# Editing a minibinder against an acyl-CoA thioesterase

The target is an acyl-CoA thioesterase from an Alphaproteobacteria bacterium.

Target sequence: MQVPFVYQRQIHWGETDAAGIVYTGQFLDFMLEAVECWWREVVGLDWYKMNTELSMGTPMVSTHIDFKAPVYDGDLLDLSVTVEHLGGASIKHFITGRGPDGSERFEGSLTGAIVNNKIMKAVRIPDDWRQTIEAYQAACKSAANK

Starting binder sequence: HRFLVFRIRDGDVTVDAYLEIDDDSVLIFLRLTFPNGFSLSFSARYYFPDGDFSPDDIARLIFRNLHTLFRLYRRFFRPDH

All structures and effects on binding described here come from computation, not experiment.

1. The starting binder, our current lead, has no reliable placement on the target. What is the expected binding outcome of Ser41→Arg in its fourth strand, with Phe53→Ala and Asp80→Asn in its loops? Prediction: Probably unchanged binding. The placement remains uncertain, so contacts offer no explanation, and the edits are dropped.

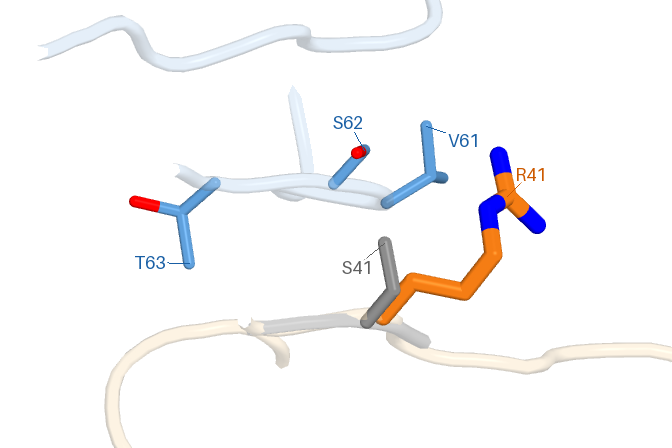
Ser41→Arg near target Val61, Ser62 and Thr63, with the old side chain gray, the new one orange and target residues blue. Each close-up shows one of several predicted models, with close polar atoms joined by dashes; a bond that most other predictions lack is treated as absent in the text.

2. Would Ser43→Ile in the fourth strand, Thr68→Val in the helix and Asp80→Gly in a loop help or hurt the interaction? Prediction: Hurt. Neither version has dependable contacts to interpret, and the starting binder remains the current lead.

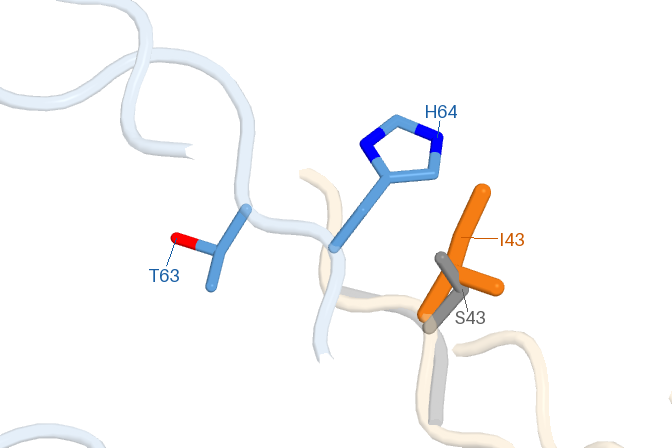
Ser43→Ile near target Thr63 and His64.

3. Judge the variant pairing Ser41→Arg with its strand neighbor Phe42→His: does binding drop? Prediction: No, it climbs sharply. The binder now docks in a defined position. Arg41 forms backbone hydrogen bonds with target Val61 and Thr63 and rests against Ser62, while His42 hydrogen-bonds to target Thr63. Pairing of the two strands probably anchors the complex, though neither edit is tested alone. This becomes the current lead.

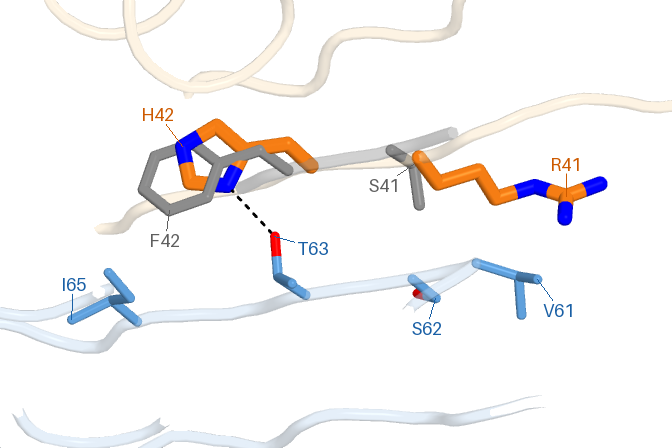
Ser41→Arg and Phe42→His beside target Val61, Ser62, Thr63 and Ile65.

4. Binder Arg45 pairs its strand backbone with target Ile65 and Phe67 and touches Asp66. From the helix, Phe77 covers target Pro59, Met60 and Val61. Does Arg45→Leu with Phe77→Met reduce binding? Prediction: Yes, greatly. Leu45 keeps the same contacts, but Met77 finds no lasting partner, suggesting that the lost aromatic packing matters. Both edits are discarded.

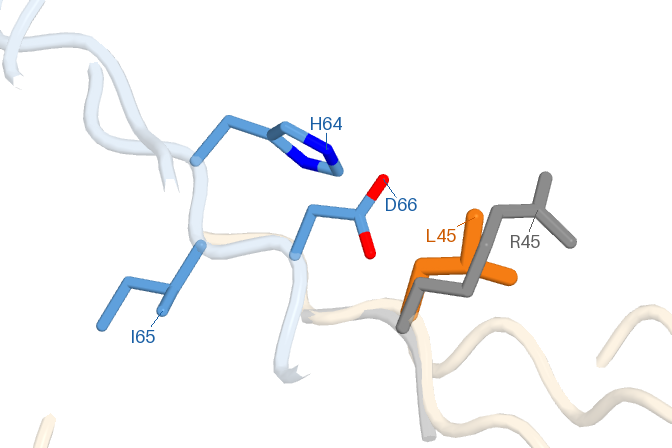
Arg45→Leu beside target His64, Ile65 and Asp66.

5. Binder Ser39, on the fourth strand, grazes target Val61. Beside Phe77 in the helix, Phe76 lies against target Leu32, Pro59 and Met60. Is binding preserved with Ser39→Ile, Phe76→Arg and Phe77→Val? Prediction: No, it's reduced. Ile39 stays peripheral, Arg76 only brushes target Leu32 and Pro59, and Val77 disengages. The helix gains some contacts elsewhere, but this nonpolar patch seems to prefer large rings. The current lead stands.

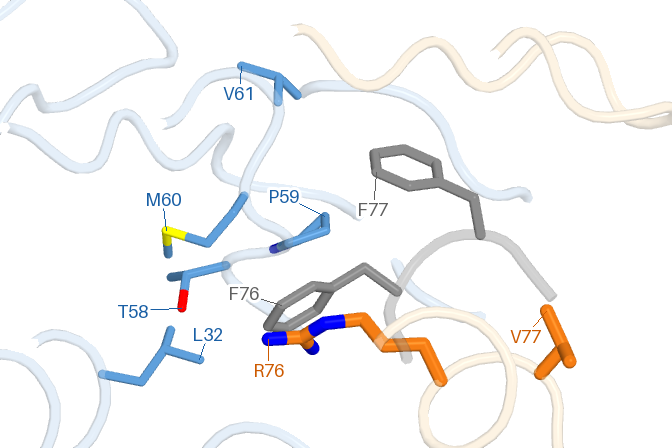
Phe76→Arg and Phe77→Val near target Leu32, Pro59, Met60 and Val61.

6. On the binder's strand, Ala44 touches target Phe67, and Tyr46 touches target Thr24 and Phe67. Helix residue Leu72 meets target Leu28 and Thr63. What should we expect from Ala44→Phe, Tyr46→Ile and Leu72→Lys? Prediction: Probably much weaker binding. Phe44 adds target Ile65, but Ile46 scarcely reaches target Phe67, and Lys72 shifts to target Leu32 and a salt bridge with Asp29. These gains apparently cannot replace the original packing, and none of the edits is kept.

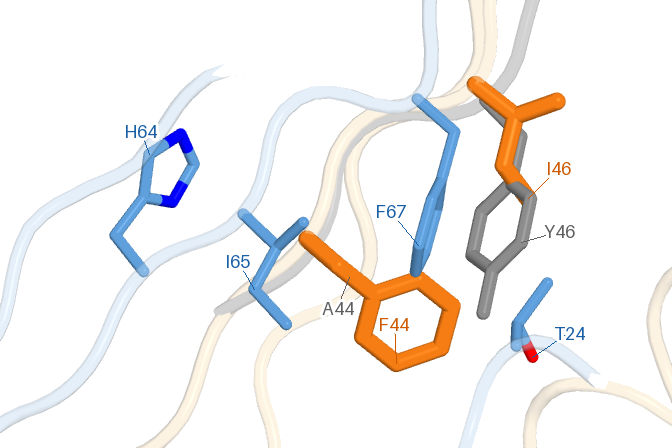
Ala44→Phe and Tyr46→Ile near target Thr24, Ile65 and Phe67.

7. Helix residue Arg71 forms a salt bridge with target Asp29 and hydrogen-bonds to the backbone of Gly25. Would Arg71→His help or hurt, combined with Arg45→Gln in the paired strand and Leu72→Ile against target Leu28 and Thr63? Prediction: Hurt. Gln45 and Ile72 retain their partners, whereas His71 makes only a hydrogen bond to target Asp29. Histidine is shorter and usually neutral, so the lost charge pair is a plausible cause. The current lead stays.

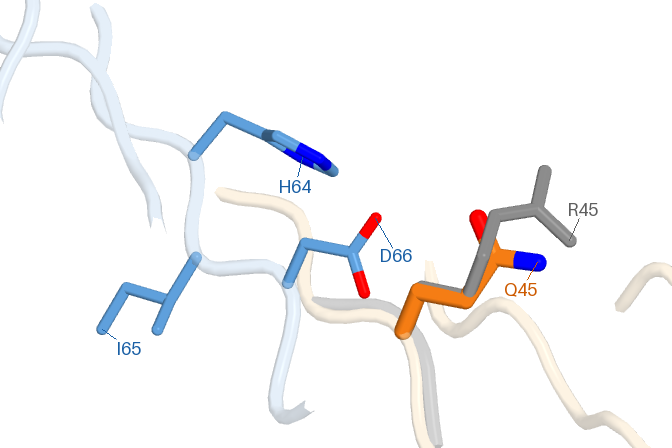
Arg45→Gln beside target His64, Ile65 and Asp66.

8. Strand residues Leu40 and Ala44 rest on target Val61 and Phe67, respectively. Judge Leu40→Ile with Ala44→Arg: does binding drop? Prediction: Yes, steeply. The binder no longer settles reliably on the target. A long, charged arginine may fit poorly beside the target's phenylalanine, although the isoleucine could also contribute. Neither is retained.

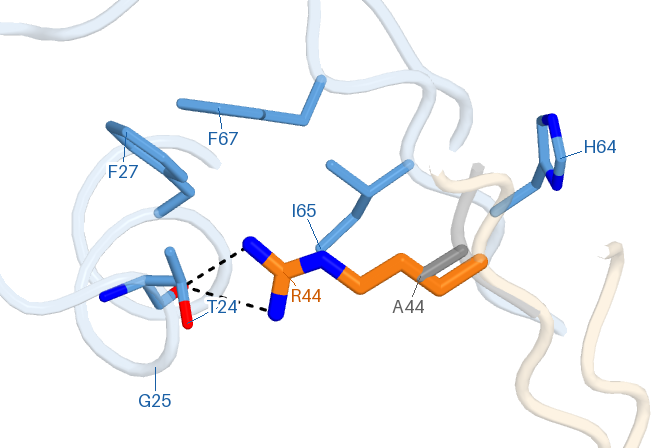
Ala44→Arg among target Thr24, Phe27, Ile65 and Phe67.

9. Strand residue Tyr47 hydrogen-bonds to target Asp66 and lies along Asp66, Phe67 and Lys68. Helix residue Arg64 skims target Thr24. Does Tyr47→Arg with Arg64→Thr reduce binding? Prediction: No, it increases it. Arg47 forms a salt bridge with target Asp66 and a hydrogen bond to the Phe67 backbone, perhaps outweighing repulsion from nearby Lys68. Thr64 makes only faint contact. Binder Tyr46 gains a hydrogen bond to target Thr24, while Ala44 leaves target Phe67. Both edits enter the current lead.

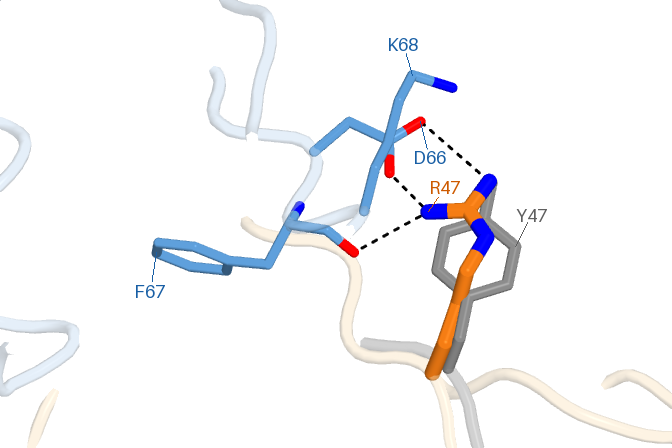
Tyr47→Arg beside target Asp66, Phe67 and Lys68.

10. Strand residue Phe38 sits on target Val61, while loop residue Phe53 has no consistent target contact. Is binding preserved with Phe38→Trp and Phe53→Ala? Prediction: Yes, essentially preserved. The larger Trp38 also reaches target Ala113 and Val115, but among other shifts, binder Phe77 loses target Pro59 and Val61. Gains and losses may cancel, and the current lead is unchanged.

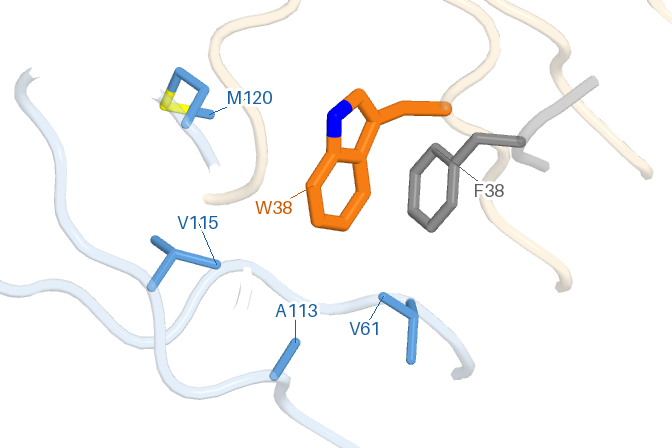
Phe38→Trp among target Val61, Ala113, Val115 and Met120.

11. Binder His42 hydrogen-bonds to target Thr63, and Thr64 brushes target Thr24 and Gly25. What is the expected outcome of His42→Phe with Thr64→Glu? Prediction: Probably diminished binding. Phe42 packs against target Thr63 and Ile65, while Glu64 touches target Tyr23 and hydrogen-bonds to Thr24 and Gly25. However, the His42 hydrogen bond disappears, as do those from binder Tyr46 and Arg71 to target Thr24 and Gly25. The exchange appears unfavorable and is not kept.

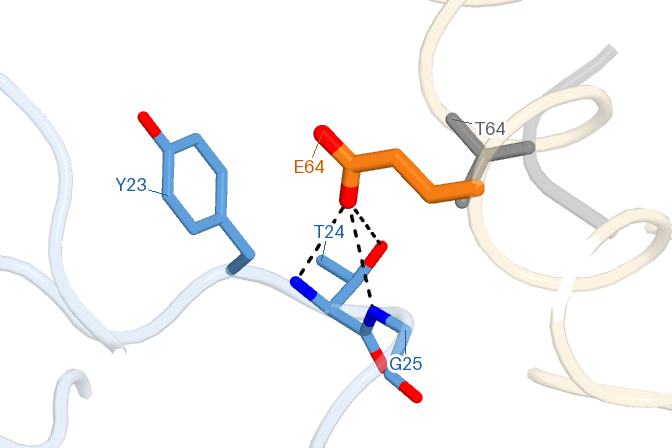
Thr64→Glu near target Tyr23, Thr24 and Gly25.

12. Binder Val5, in the first strand, has no regular target partner. Phe38 touches target Val61, and Phe77 spans target Pro59 to Val61. Would Val5→Ala, Phe38→Trp and Phe77→Trp help or hurt? Prediction: Help. Trp38 adds target Ala113, Val115 and Ala122 and hydrogen-bonds to the Met120 backbone. Trp77 keeps the old partners, adds target Met120 and hydrogen-bonds to the Met60 backbone. Ala5 stays uninvolved, and Tyr46 loses its hydrogen bond. Tryptophan's broad ring and NH donor seem to suit this patch, though design 10 suggests Trp38 may not suffice alone. All three edits join the current lead.

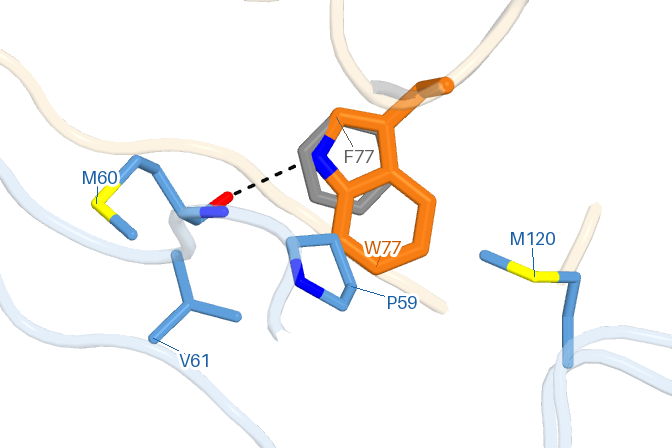
Phe77→Trp against target Pro59, Met60, Val61 and Met120.

13. Binder Ser39 just reaches target Val61, and helix residue Leu61 makes no persistent target contact. Judge Ser39→Thr with Leu61→Ala: does binding drop? Prediction: Yes, it drops. Both positions remain marginal, but despite gains elsewhere, neighboring Trp38 loses its packing against target Val61, Ala113 and Val115. The harm may therefore be indirect. The edits are set aside.

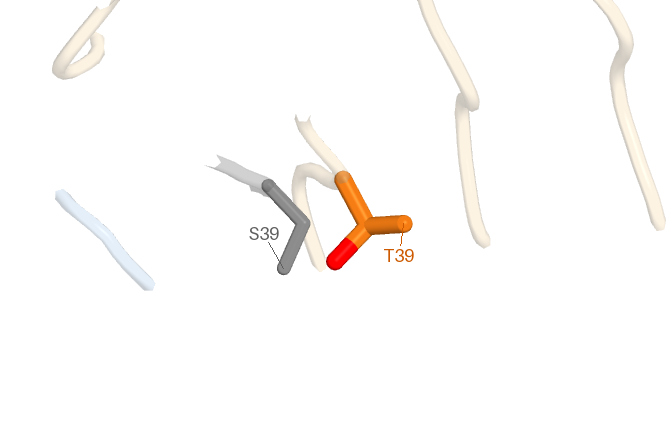
Ser39→Thr, with no target residue close enough to draw.

14. Helix residue Thr68 rests against target Leu28, while the binder's terminal His81 has no stable partner on the target. Does Thr68→Asp with His81→Asn reduce binding? Prediction: Yes, severely. Asp68 only grazes target Gly25 and Leu28, Asn81 stays free, and binder Leu72 trades target Met60 and Thr63 for Leu32. A negative charge beside a leucine is probably costly because it sheds water without finding a partner. The current lead remains.

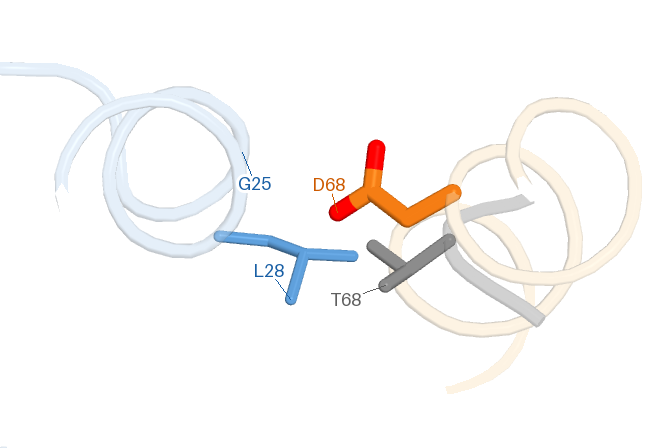
Thr68→Asp near target Gly25 and Leu28.

15. Binder Tyr46 lies against target Thr24 and Phe67, and Ser39 skims target Val61. Is binding preserved with Ser39→Thr and Tyr46→Phe? Prediction: No, it's reduced. Phe46 keeps the ring's contacts, but Thr39 loses touch, and Trp38 gives up target Ala113, Val115 and its hydrogen bond to Met120. The resemblance to design 13 points toward Thr39 disturbing its neighbor, without proving it. Neither edit is adopted.

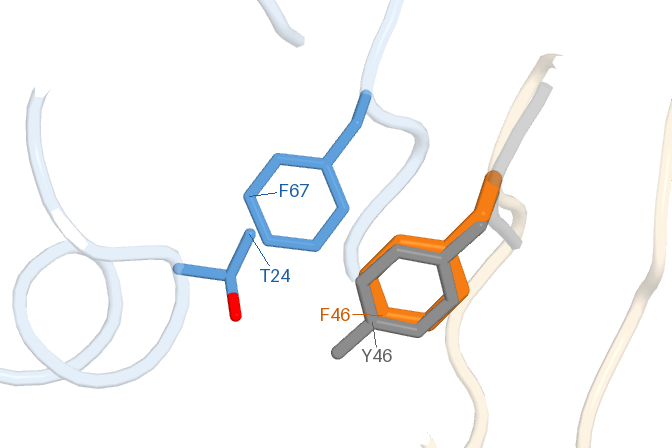
Tyr46→Phe beside target Thr24 and Phe67.

16. With binder Tyr46 still on target Thr24 and Phe67, and Thr68 on target Leu28, what should we expect from Tyr46→Phe plus Thr68→Asp? Prediction: Probably greatly diminished binding. Phe46 again preserves its packing, while Asp68 leaves target Leu28 for Gly25. As in design 14, binder Arg41 loses target Ser62 and Leu72 loses target Met60, making the shared aspartate the likelier cause. The current lead holds.

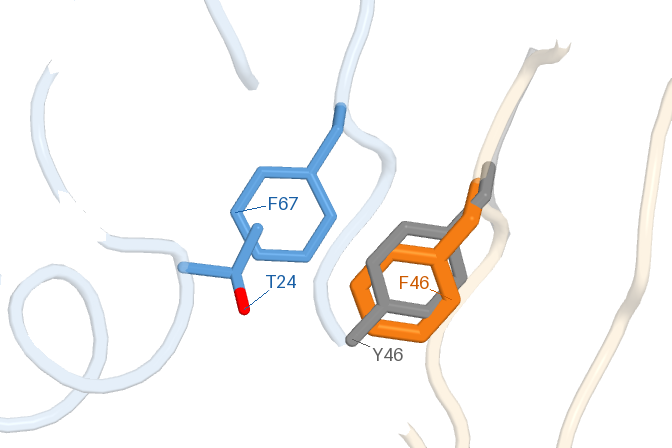
Tyr46→Phe with target Thr24 and Phe67.

17. Binder Arg71 still forms its salt bridge with target Asp29. Would Arg71→Asp, together with Tyr46→Phe and Thr68→Asp, help or hurt? Prediction: Hurt, and badly. Phe46 and Asp68 sit as in design 16, and Asp71 disengages, plausibly repelled by target Asp29, which pairs with binder Arg75 instead. The other two edits already fare poorly together, so the cost of reversing the charge is unclear. None is carried forward.

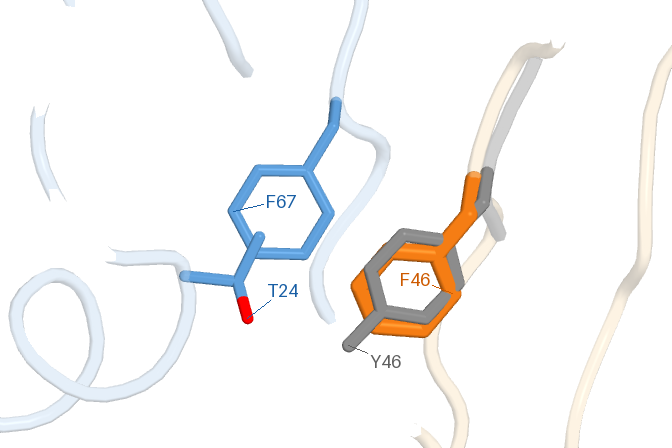
Tyr46→Phe near target Thr24 and Phe67.

Design 12 is the best overall, with a confidently modelled interface and far better predicted binding than the start. It carries Val5→Ala, Phe38→Trp, Ser41→Arg, Phe42→His, Tyr47→Arg, Arg64→Thr and Phe77→Trp.

Final sequence: HRFLAFRIRDGDVTVDAYLEIDDDSVLIFLRLTFPNGWSLRHSARYRFPDGDFSPDDIARLIFTNLHTLFRLYRRFWRPDH

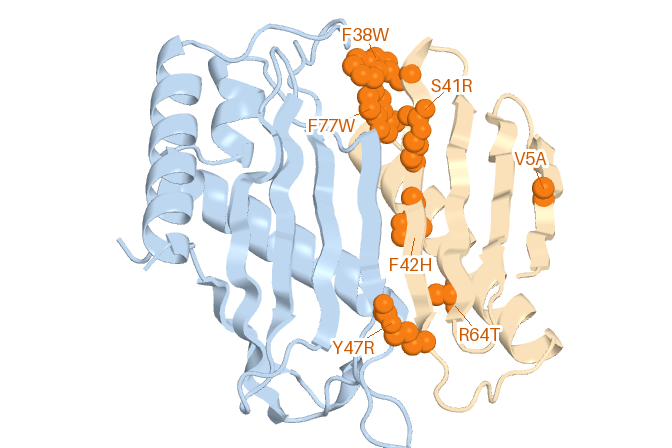
The final complex, with the target pale blue, the binder pale orange and side chains that differ from the start as orange spheres.

The predictions favor a binder that pairs a strand with target Val61 to Phe67, using the backbones of binder positions 41, 43 and 45. Along that strand, they favor a hydrogen-bonding histidine at 42 for target Thr63, an aromatic ring at 46 for target Thr24 and Phe67, and arginine at 47 for target Asp66. Large aromatics suit the nonpolar surface: binder Trp38, Phe76 and Trp77 together cover target Leu32, Pro59 to Val61, Ala113, Val115 and Met120. The helix does best with uncharged Thr68 and Leu72 against target Leu28, and positive Arg71 opposite target Asp29.

Because the edits come in groups, the cautions are inferences. The predictions disfavor losing the rings at binder positions 46, 76 or 77, placing charge at 44, 68 or 72, removing the positive charge at 71, and replacing the small Ser39 with a branched side chain.